The target is major sperm protein from Pristionchus: MSVAADPATCDIPVAGGTSTHALINSCPKRVAFKVRTSNNKYYRIKPVFGFIESGHSSNLEVTRLPGGPDKADRLHVVYVEVSPDVKVAEKALQGSATKQFIVPLGGPGQPGSDPDLSAVTPV

The starting binder is a nanobody of 116 residues: EVKLVESGGGLVQPGGSLRLSCAASGSLSSLDVVGWYRQTPGKQRDLVADIFGEDYIDYGDSVKGRFTISRDNTKNTVYLQMNSLKPEDTAVYYCYGLDRRDKQYWGQGTQVTVSS

Predicted complex (target, then binder):
Amino acid sequence: MSVAADPATCDIPVAGGTSTHALINSCPKRVAFKVRTSNNKYYRIKPVFGFIESGHSSNLEVTRLPGGPDKADRLHVVYVEVSPDVKVAEKALQGSATKQFIVPLGGPGQPGSDPDLSAVTPV
Amino acid sequence: EVKLVESGGGLVQPGGSLRLSCAASGSLSSLDVVGWYRQTPGKQRDLVADIFGEDYIDYGDSVKGRFTISRDNTKNTVYLQMNSLKPEDTAVYYCYGLDRRDKQYWGQGTQVTVSS
Repeated sequence: MSVAADPATCDIPVAGGTSTHALINSCPKRVAFKVRTSNNKYYRIKPVFGFIESGHSSNLEVTRLPGGPDKADRLHVVYVEVSPDVKVAEKALQGSATKQFIVPLGGPGQPGSDPDLSAVTPV
Repeated sequence: EVKLVESGGGLVQPGGSLRLSCAASGSLSSLDVVGWYRQTPGKQRDLVADIFGEDYIDYGDSVKGRFTISRDNTKNTVYLQMNSLKPEDTAVYYCYGLDRRDKQYWGQGTQVTVSS
């Protein structure tokens, strides 16, 4: 019972571009979701809020504006299962939206594009 | 592994203030999201505030303007300053974190009670 992004990572060069990711709802119920980025200056997200029916997907467009540093960034996705009578995703996400995941954002050659950067350090 | 331990809860009068602290036993900087949720009996946990990355902060609508989240990476601690407290703020407050591998970490909670 989860939502996941496919592709699970986003790799747009500093010259700019758009990447599309399917947010796939494997939950038994419709979900509401919210997306935010660690870099609002160089990334635009569409949509920021939305719904995904059970067993379906919704396209998330990530646009990188040209310029800025070639560094690791992140998307943060928060979601919650909702009843059929919920009409506004933003309201549903004000409360019990504890399900969350990260989509790495990186360009070519960025260290932050490593899918397991925090696990590289043995501890 | 990160372990989160809350402190600073207690009984306070309406209109009063409290400051909650969350000490991390692992590196706080390994968490992409750190924040606070709260839970009243019979309800699910609700977002109070979180910090995403360096400084992208979100607040629950009911606390916006009254509560302030912050963190100090040198002290490995997340804070929640709660001002103008109301009886409806009574809850168990949980520190939480999310790492880049999508693992969630929850503290054991600290009770805040706002009562005259």

The site spans the target's strand residues K34, R36, R74, H76 and Q100 to I102, together with neighbouring loops. The binder meets it with all three CDRs and part of its framework. Residues are numbered sequentially along each chain, not by an antibody scheme. Every structure and outcome here is computed, and none is measured. Each mutant is built on the incumbent, the best design so far, and compared with it.

## Mutant 1: Y56I

Y56I is evaluated for its effect on binding, and the prediction is favorable. In CDR2, Y56 lies along target S38, N39 and N40 and hydrogen-bonds to the N40 backbone. Isoleucine keeps only the S38 contact. The lost contacts do not explain the gain, though a compact side chain may fit this loop more easily. Y56I is carried forward.

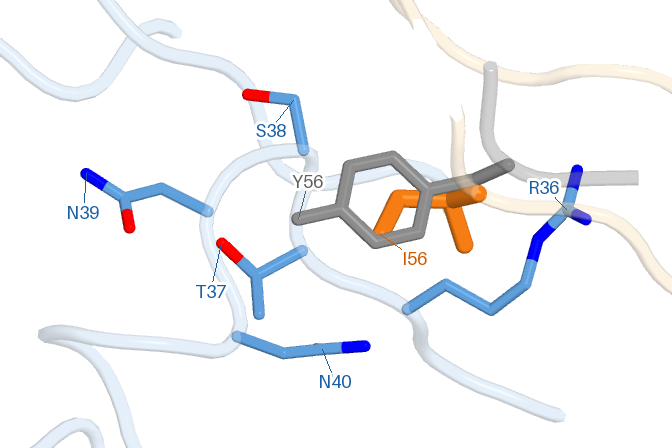
Y56I beside target R36 to N40, with the old side chain in gray, the new one in orange and target residues in blue. These views use one predicted model apiece and draw its polar contacts as dashes; the text goes by what most predictions agree on, which may be fewer bonds.

## Mutant 2: D99Y and R101Y

Swap in D99Y and R101Y, and the binder is predicted to bind much like the incumbent. Both CDR3 positions go from marginal to close contact: Y99 meets target P115 and D116, while Y101 reaches target I102 and P104. However, the pose shifts and binder D102 loses its hold on target F101 and I102. Gains and losses may cancel, and the incumbent stays.

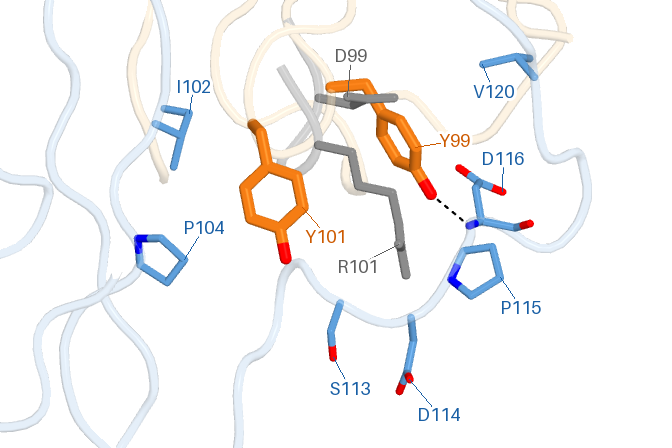
D99Y and R101Y near target I102, P104, P115 and D116, with the old binder laid onto the new pose.

## Mutant 3: D58Q and Y59L

Next to the incumbent, the D58Q/Y59L mutant is predicted to bind worse. In CDR2, a salt bridge from D58 to target K34 becomes a neutral hydrogen bond, with an added contact to target R36. Position 59 loses a faint touch on target Q94. Removing an acid beside two basic residues is the likely cost, although the changes are not tested separately. Both are dropped.

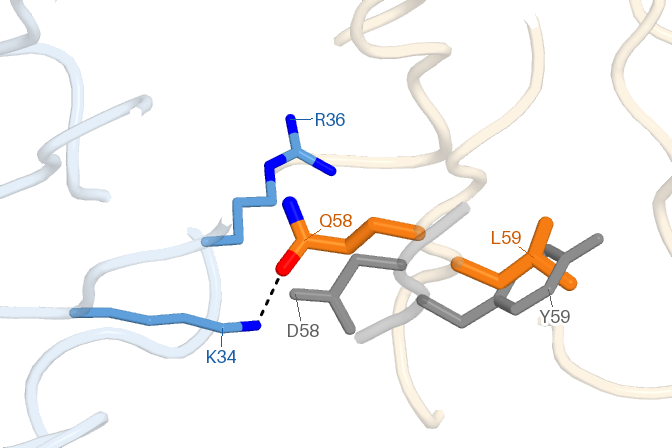
D58Q and Y59L with target K34 and R36.

## Mutant 4: F52P and L98I

For the F52P/L98I mutant, predicted affinity falls sharply, and no reliable complex emerges. In the incumbent, F52 of CDR2 covers target R36 to S38 and R74 to H76, while L98 of CDR3 rests against target Q100 and I102. Proline may distort CDR2, and isoleucine's branch near the backbone may fit poorly. Neither is kept.

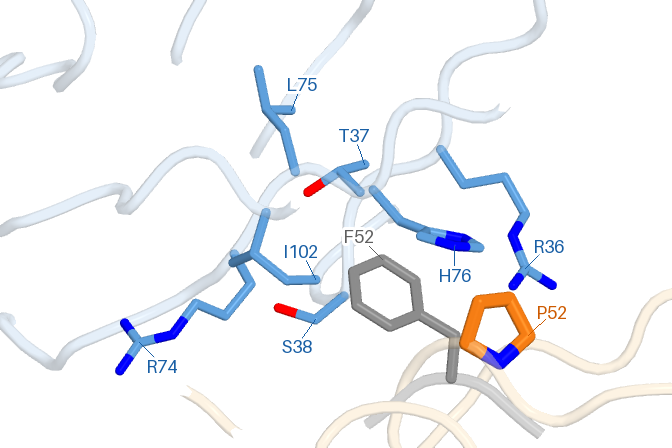
F52P near target R36, S38, R74 and H76, with the mutant laid onto the earlier design's pose.

## Mutant 5: D32N and R101G

With D32N and R101G in place, the binder is predicted to underperform the incumbent by a wide margin. In CDR1, N32 still touches target R74 and I102, but the salt bridge to R74 becomes a hydrogen bond. Glycine at binder position 101 gives up only a glancing contact with target T121. The lost charge is the more plausible cause, and the pair is discarded.

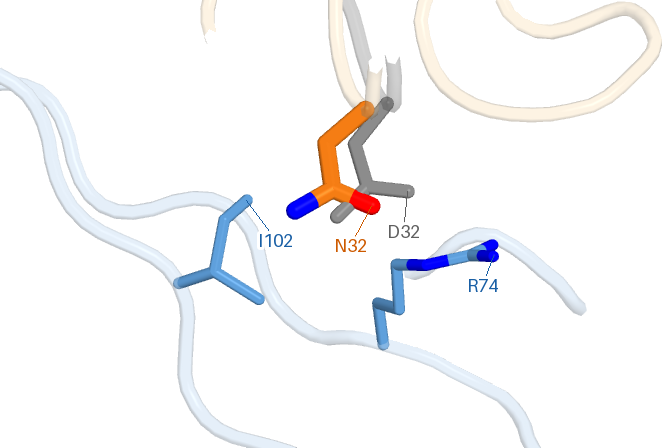
D32N with target R74 and I102.

## Mutant 6: Y96P and R101G

Y96P with R101G receives an unfavorable binding prediction. Y96, at the base of CDR3, lies against target Q100 and hydrogen-bonds to it, whereas neither P96 nor G101 holds a steady contact. Binder Y37 also loses its bond to target Q100, and binder Q104 and W106 leave target T98. This wider loss suggests that proline disturbs the supporting strand. The incumbent stands.

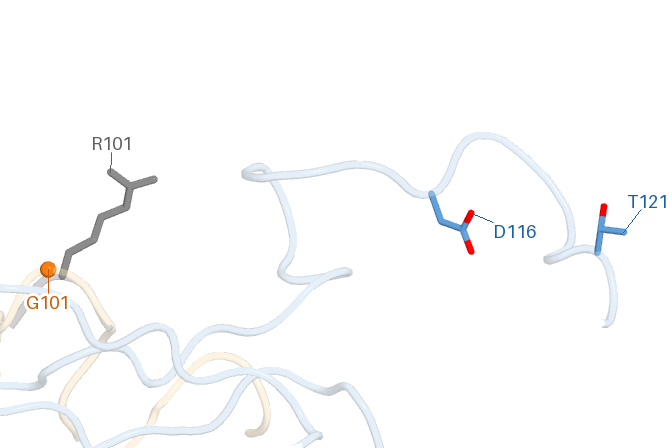
R101G near target D116 and T121.

## Mutant 7: G53R and R101G

Introduce G53R and R101G, and modelled binding stays about level. R53 extends from CDR2 to target S38, R74 and L117 and hydrogen-bonds to the target A72 backbone. It also brings positive charge close to R74, which may offset those gains. Neither change is retained. R101G is tolerated here, which points toward its partners as the main liabilities in mutants 5 and 6.

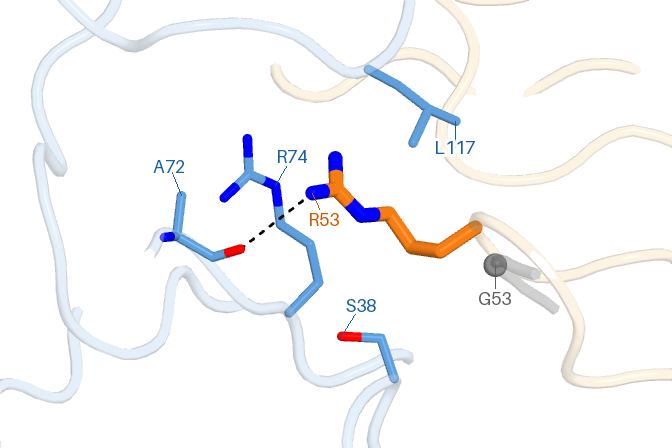
G53R with target S38, A72, R74 and L117.

## Mutant 8: I56P and R101Y

The I56P/R101Y mutant is expected to bind far worse than the incumbent. P56 loses the contact with target S38 and only brushes nearby residues, while binder Y101 grazes target L117. Binder D32 slips off target I102, and new bonds from binder R45 and D58 do not appear to compensate. Since R101Y was tolerated in mutant 2, proline in CDR2 is the stronger suspect. Both changes are dropped.

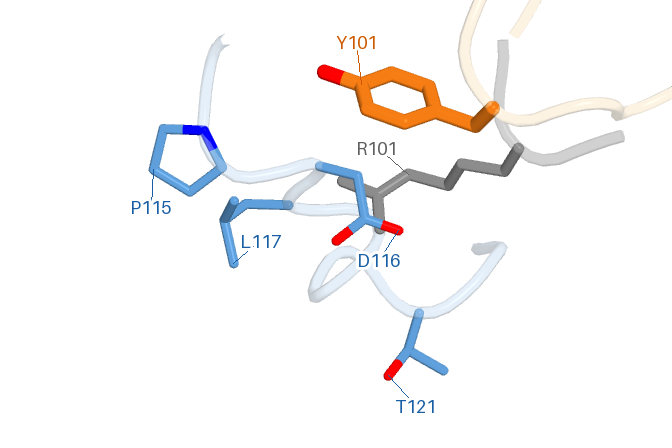
R101Y near target P115, D116, L117 and T121.

## Mutant 9: F52L and D102N

With F52L and D102N, predicted affinity rises. L52 keeps contact with target R36, T37, S38 and H76 while drawing back from R74 and L75. In CDR3, N102 preserves the contact with target F101 and the hydrogen bond to the I102 backbone, and now also nestles against I102. A neutral amide may suit these hydrophobic neighbours better than an acid, but the credit cannot be divided. Both changes join the incumbent.

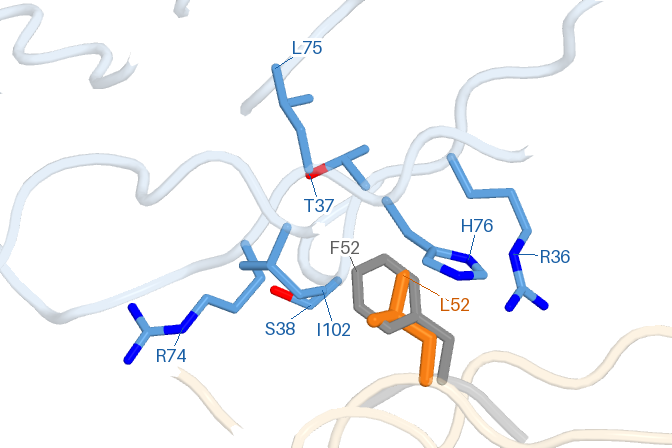
F52L with target R36 to S38, R74 to H76 and I102.

## Mutant 10: I57L and R101N

Carrying I57L and R101N, the binder is predicted to underperform the incumbent. Position 57 in CDR2 skims target R36 before and after, and binder position 101 has no lasting contact in either design. The contacts do not explain the loss, and neither change is kept.

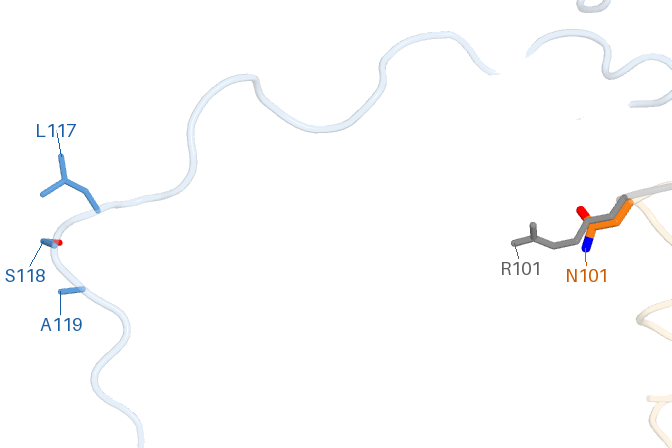
R101N near target L117, S118 and A119.

## Mutant 11: L98T and R101I

For L98T with R101I, the binding prediction is strongly unfavorable. L98 lies across target Q100, F101 and I102, whereas threonine offers only a hydrogen bond to Q100. Binder position 101 remains out of steady contact. A small polar group probably cannot replace leucine's hydrophobic cover, and, like isoleucine in mutant 4, threonine branches near the backbone. The incumbent stays.

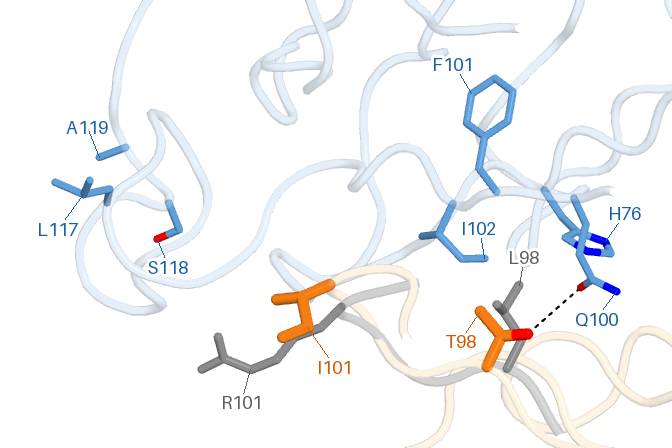
L98T and R101I near target H76, Q100 to I102 and L117.

## Mutant 12: V33Y and D99T

Swap in V33Y and D99T, and the result is a stronger predicted binder. In CDR1, Y33 keeps valine's contact with target H76 and reaches target Q100, adding packing and a hydrogen bond. T99, like D99, only grazes target I102. The pose shifts: binder R100 gains contacts with the target D73 backbone and P104, while binder Y96 loses its hydrogen bond to target Q100. Tyrosine's reach is a plausible source of the gain, though it is not isolated. Both changes are carried forward.

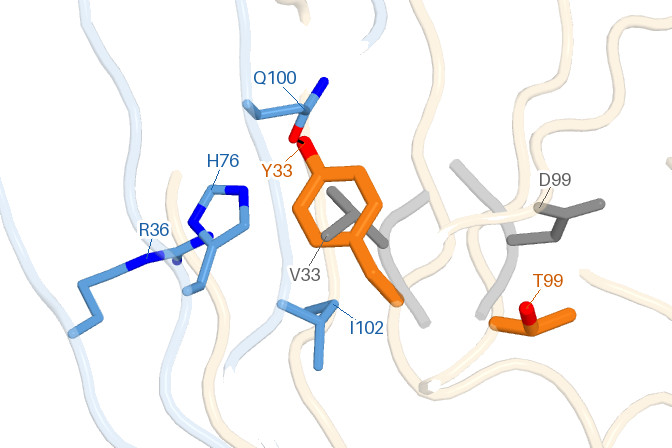
V33Y and D99T with target R36, H76, Q100 and I102.

## Mutant 13: N102K

Next to the incumbent, N102K is predicted to bind far worse, and its placement on the target is unreliable. N102 sits among target F101, I102 and L117 and bonds to the I102 backbone. Both aspartate and asparagine make that bond, so the long, positive lysine probably fits this niche poorly. N102 stays.

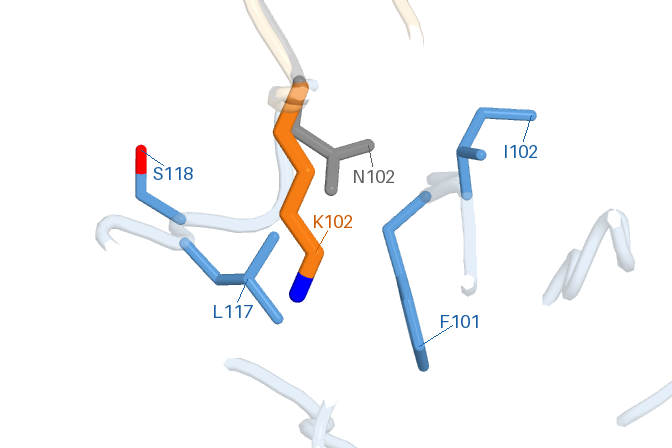
N102K near target F101, I102 and L117, with the mutant laid onto the earlier design's pose.

## Mutant 14: G53Q

For G53Q, computed affinity falls steeply. Where glycine hardly meets the target, glutamine hydrogen-bonds to target S38 and contacts D73 and R74. Meanwhile, binder L52 loses contact with target R74, and binder R100 loses its bond to the target D73 backbone. Size alone is not the explanation, since arginine was tolerated in mutant 7. Glutamine may instead disrupt contacts particular to the current pose. G53 is retained.

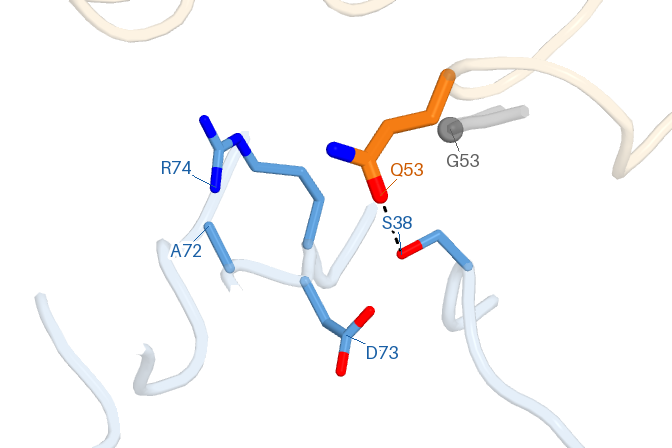
G53Q with target S38, A72, D73 and R74.

## Mutant 15: D50S and G53L

With D50S and G53L in place, the binder is predicted to fall far short of the incumbent, and no dependable pose is found. Serine cannot replace the salt bridge from D50 in CDR2 to target R36, and leucine alters a position that was just sensitive to glutamine. Either could be responsible, and both are dropped.

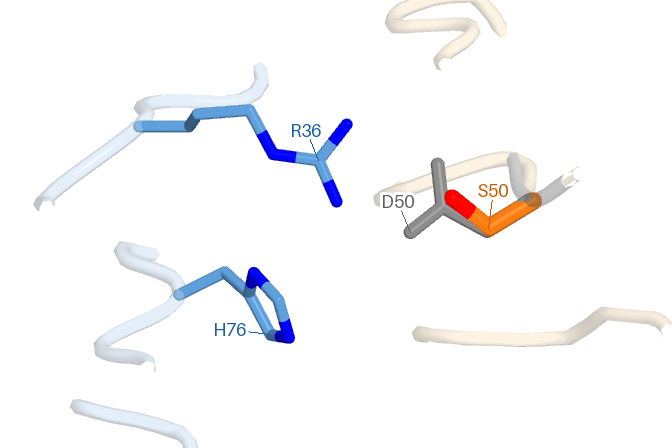
D50S near target R36 and H76, with the mutant laid onto the earlier design's pose.

## Mutant 16: Y96F and Q104L

Y96F with Q104L draws a strongly unfavorable binding prediction. F96 loses tyrosine's contact with target Q100, and binder Q44 leaves target A97. Binder position 104 only skims target V120 and T121 in both designs. Y96 no longer hydrogen-bonds to target Q100 in the incumbent, so that bond cannot account for the loss, whose size the contacts explain only partly. Neither change is kept.

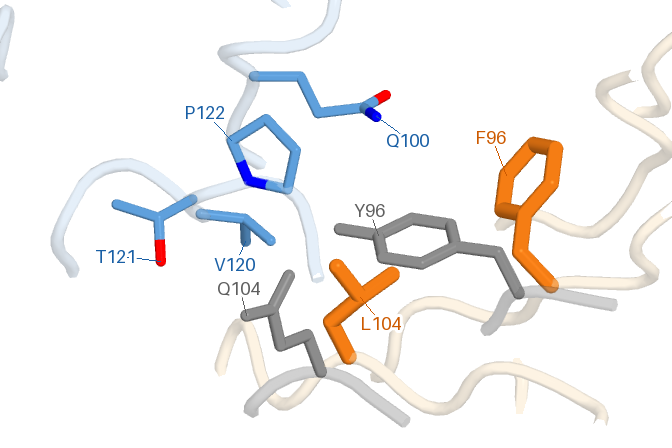
Y96F and Q104L near target Q100, V120, T121 and P122.

## The resulting design

The best design is mutant 12, which carries V33Y, F52L, Y56I, D99T and D102N. It is predicted to bind far better than the starting nanobody, with a confidently modelled interface.

Its sequence is: EVKLVESGGGLVQPGGSLRLSCAASGSLSSLDYVGWYRQTPGKQRDLVADILGEDIIDYGDSVKGRFTISRDNTKNTVYLQMNSLKPEDTAVYYCYGLTRRNKQYWGQGTQVTVSS

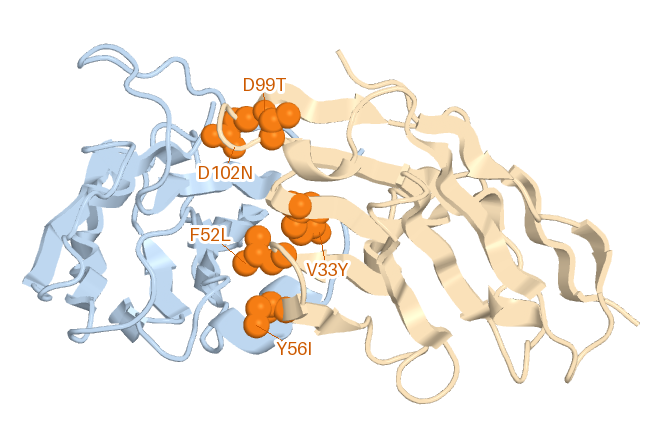
The final complex, with the target in pale blue, the binder in pale orange and side chains that differ from the start as orange spheres.

## What this target wants

The predictions favor acids at binder positions 32, 50 and 58, facing target R74, R36 and K34 respectively. They favor tyrosines at 33 and 96 around target Q100, leucine at 98 over target F101 and I102, and a short polar residue such as asparagine at 102 to bond with the target I102 backbone. Near target S38, the preferred combination is leucine at 52, glycine at 53 and isoleucine at 56. Framework residues Y37, Q44, D46 and D61 complete the modelled interface with hydrogen bonds to the target's Q94 to Q100 stretch.

The predictions disfavor lysine at 102 and glutamine at 53, each tested alone. On the less direct evidence of paired changes, they also disfavor neutralizing the three acids, placing proline at 52, 56 or 96, and replacing L98 with isoleucine or threonine. Extra contacts are no guarantee of better predicted binding, especially when they displace existing ones.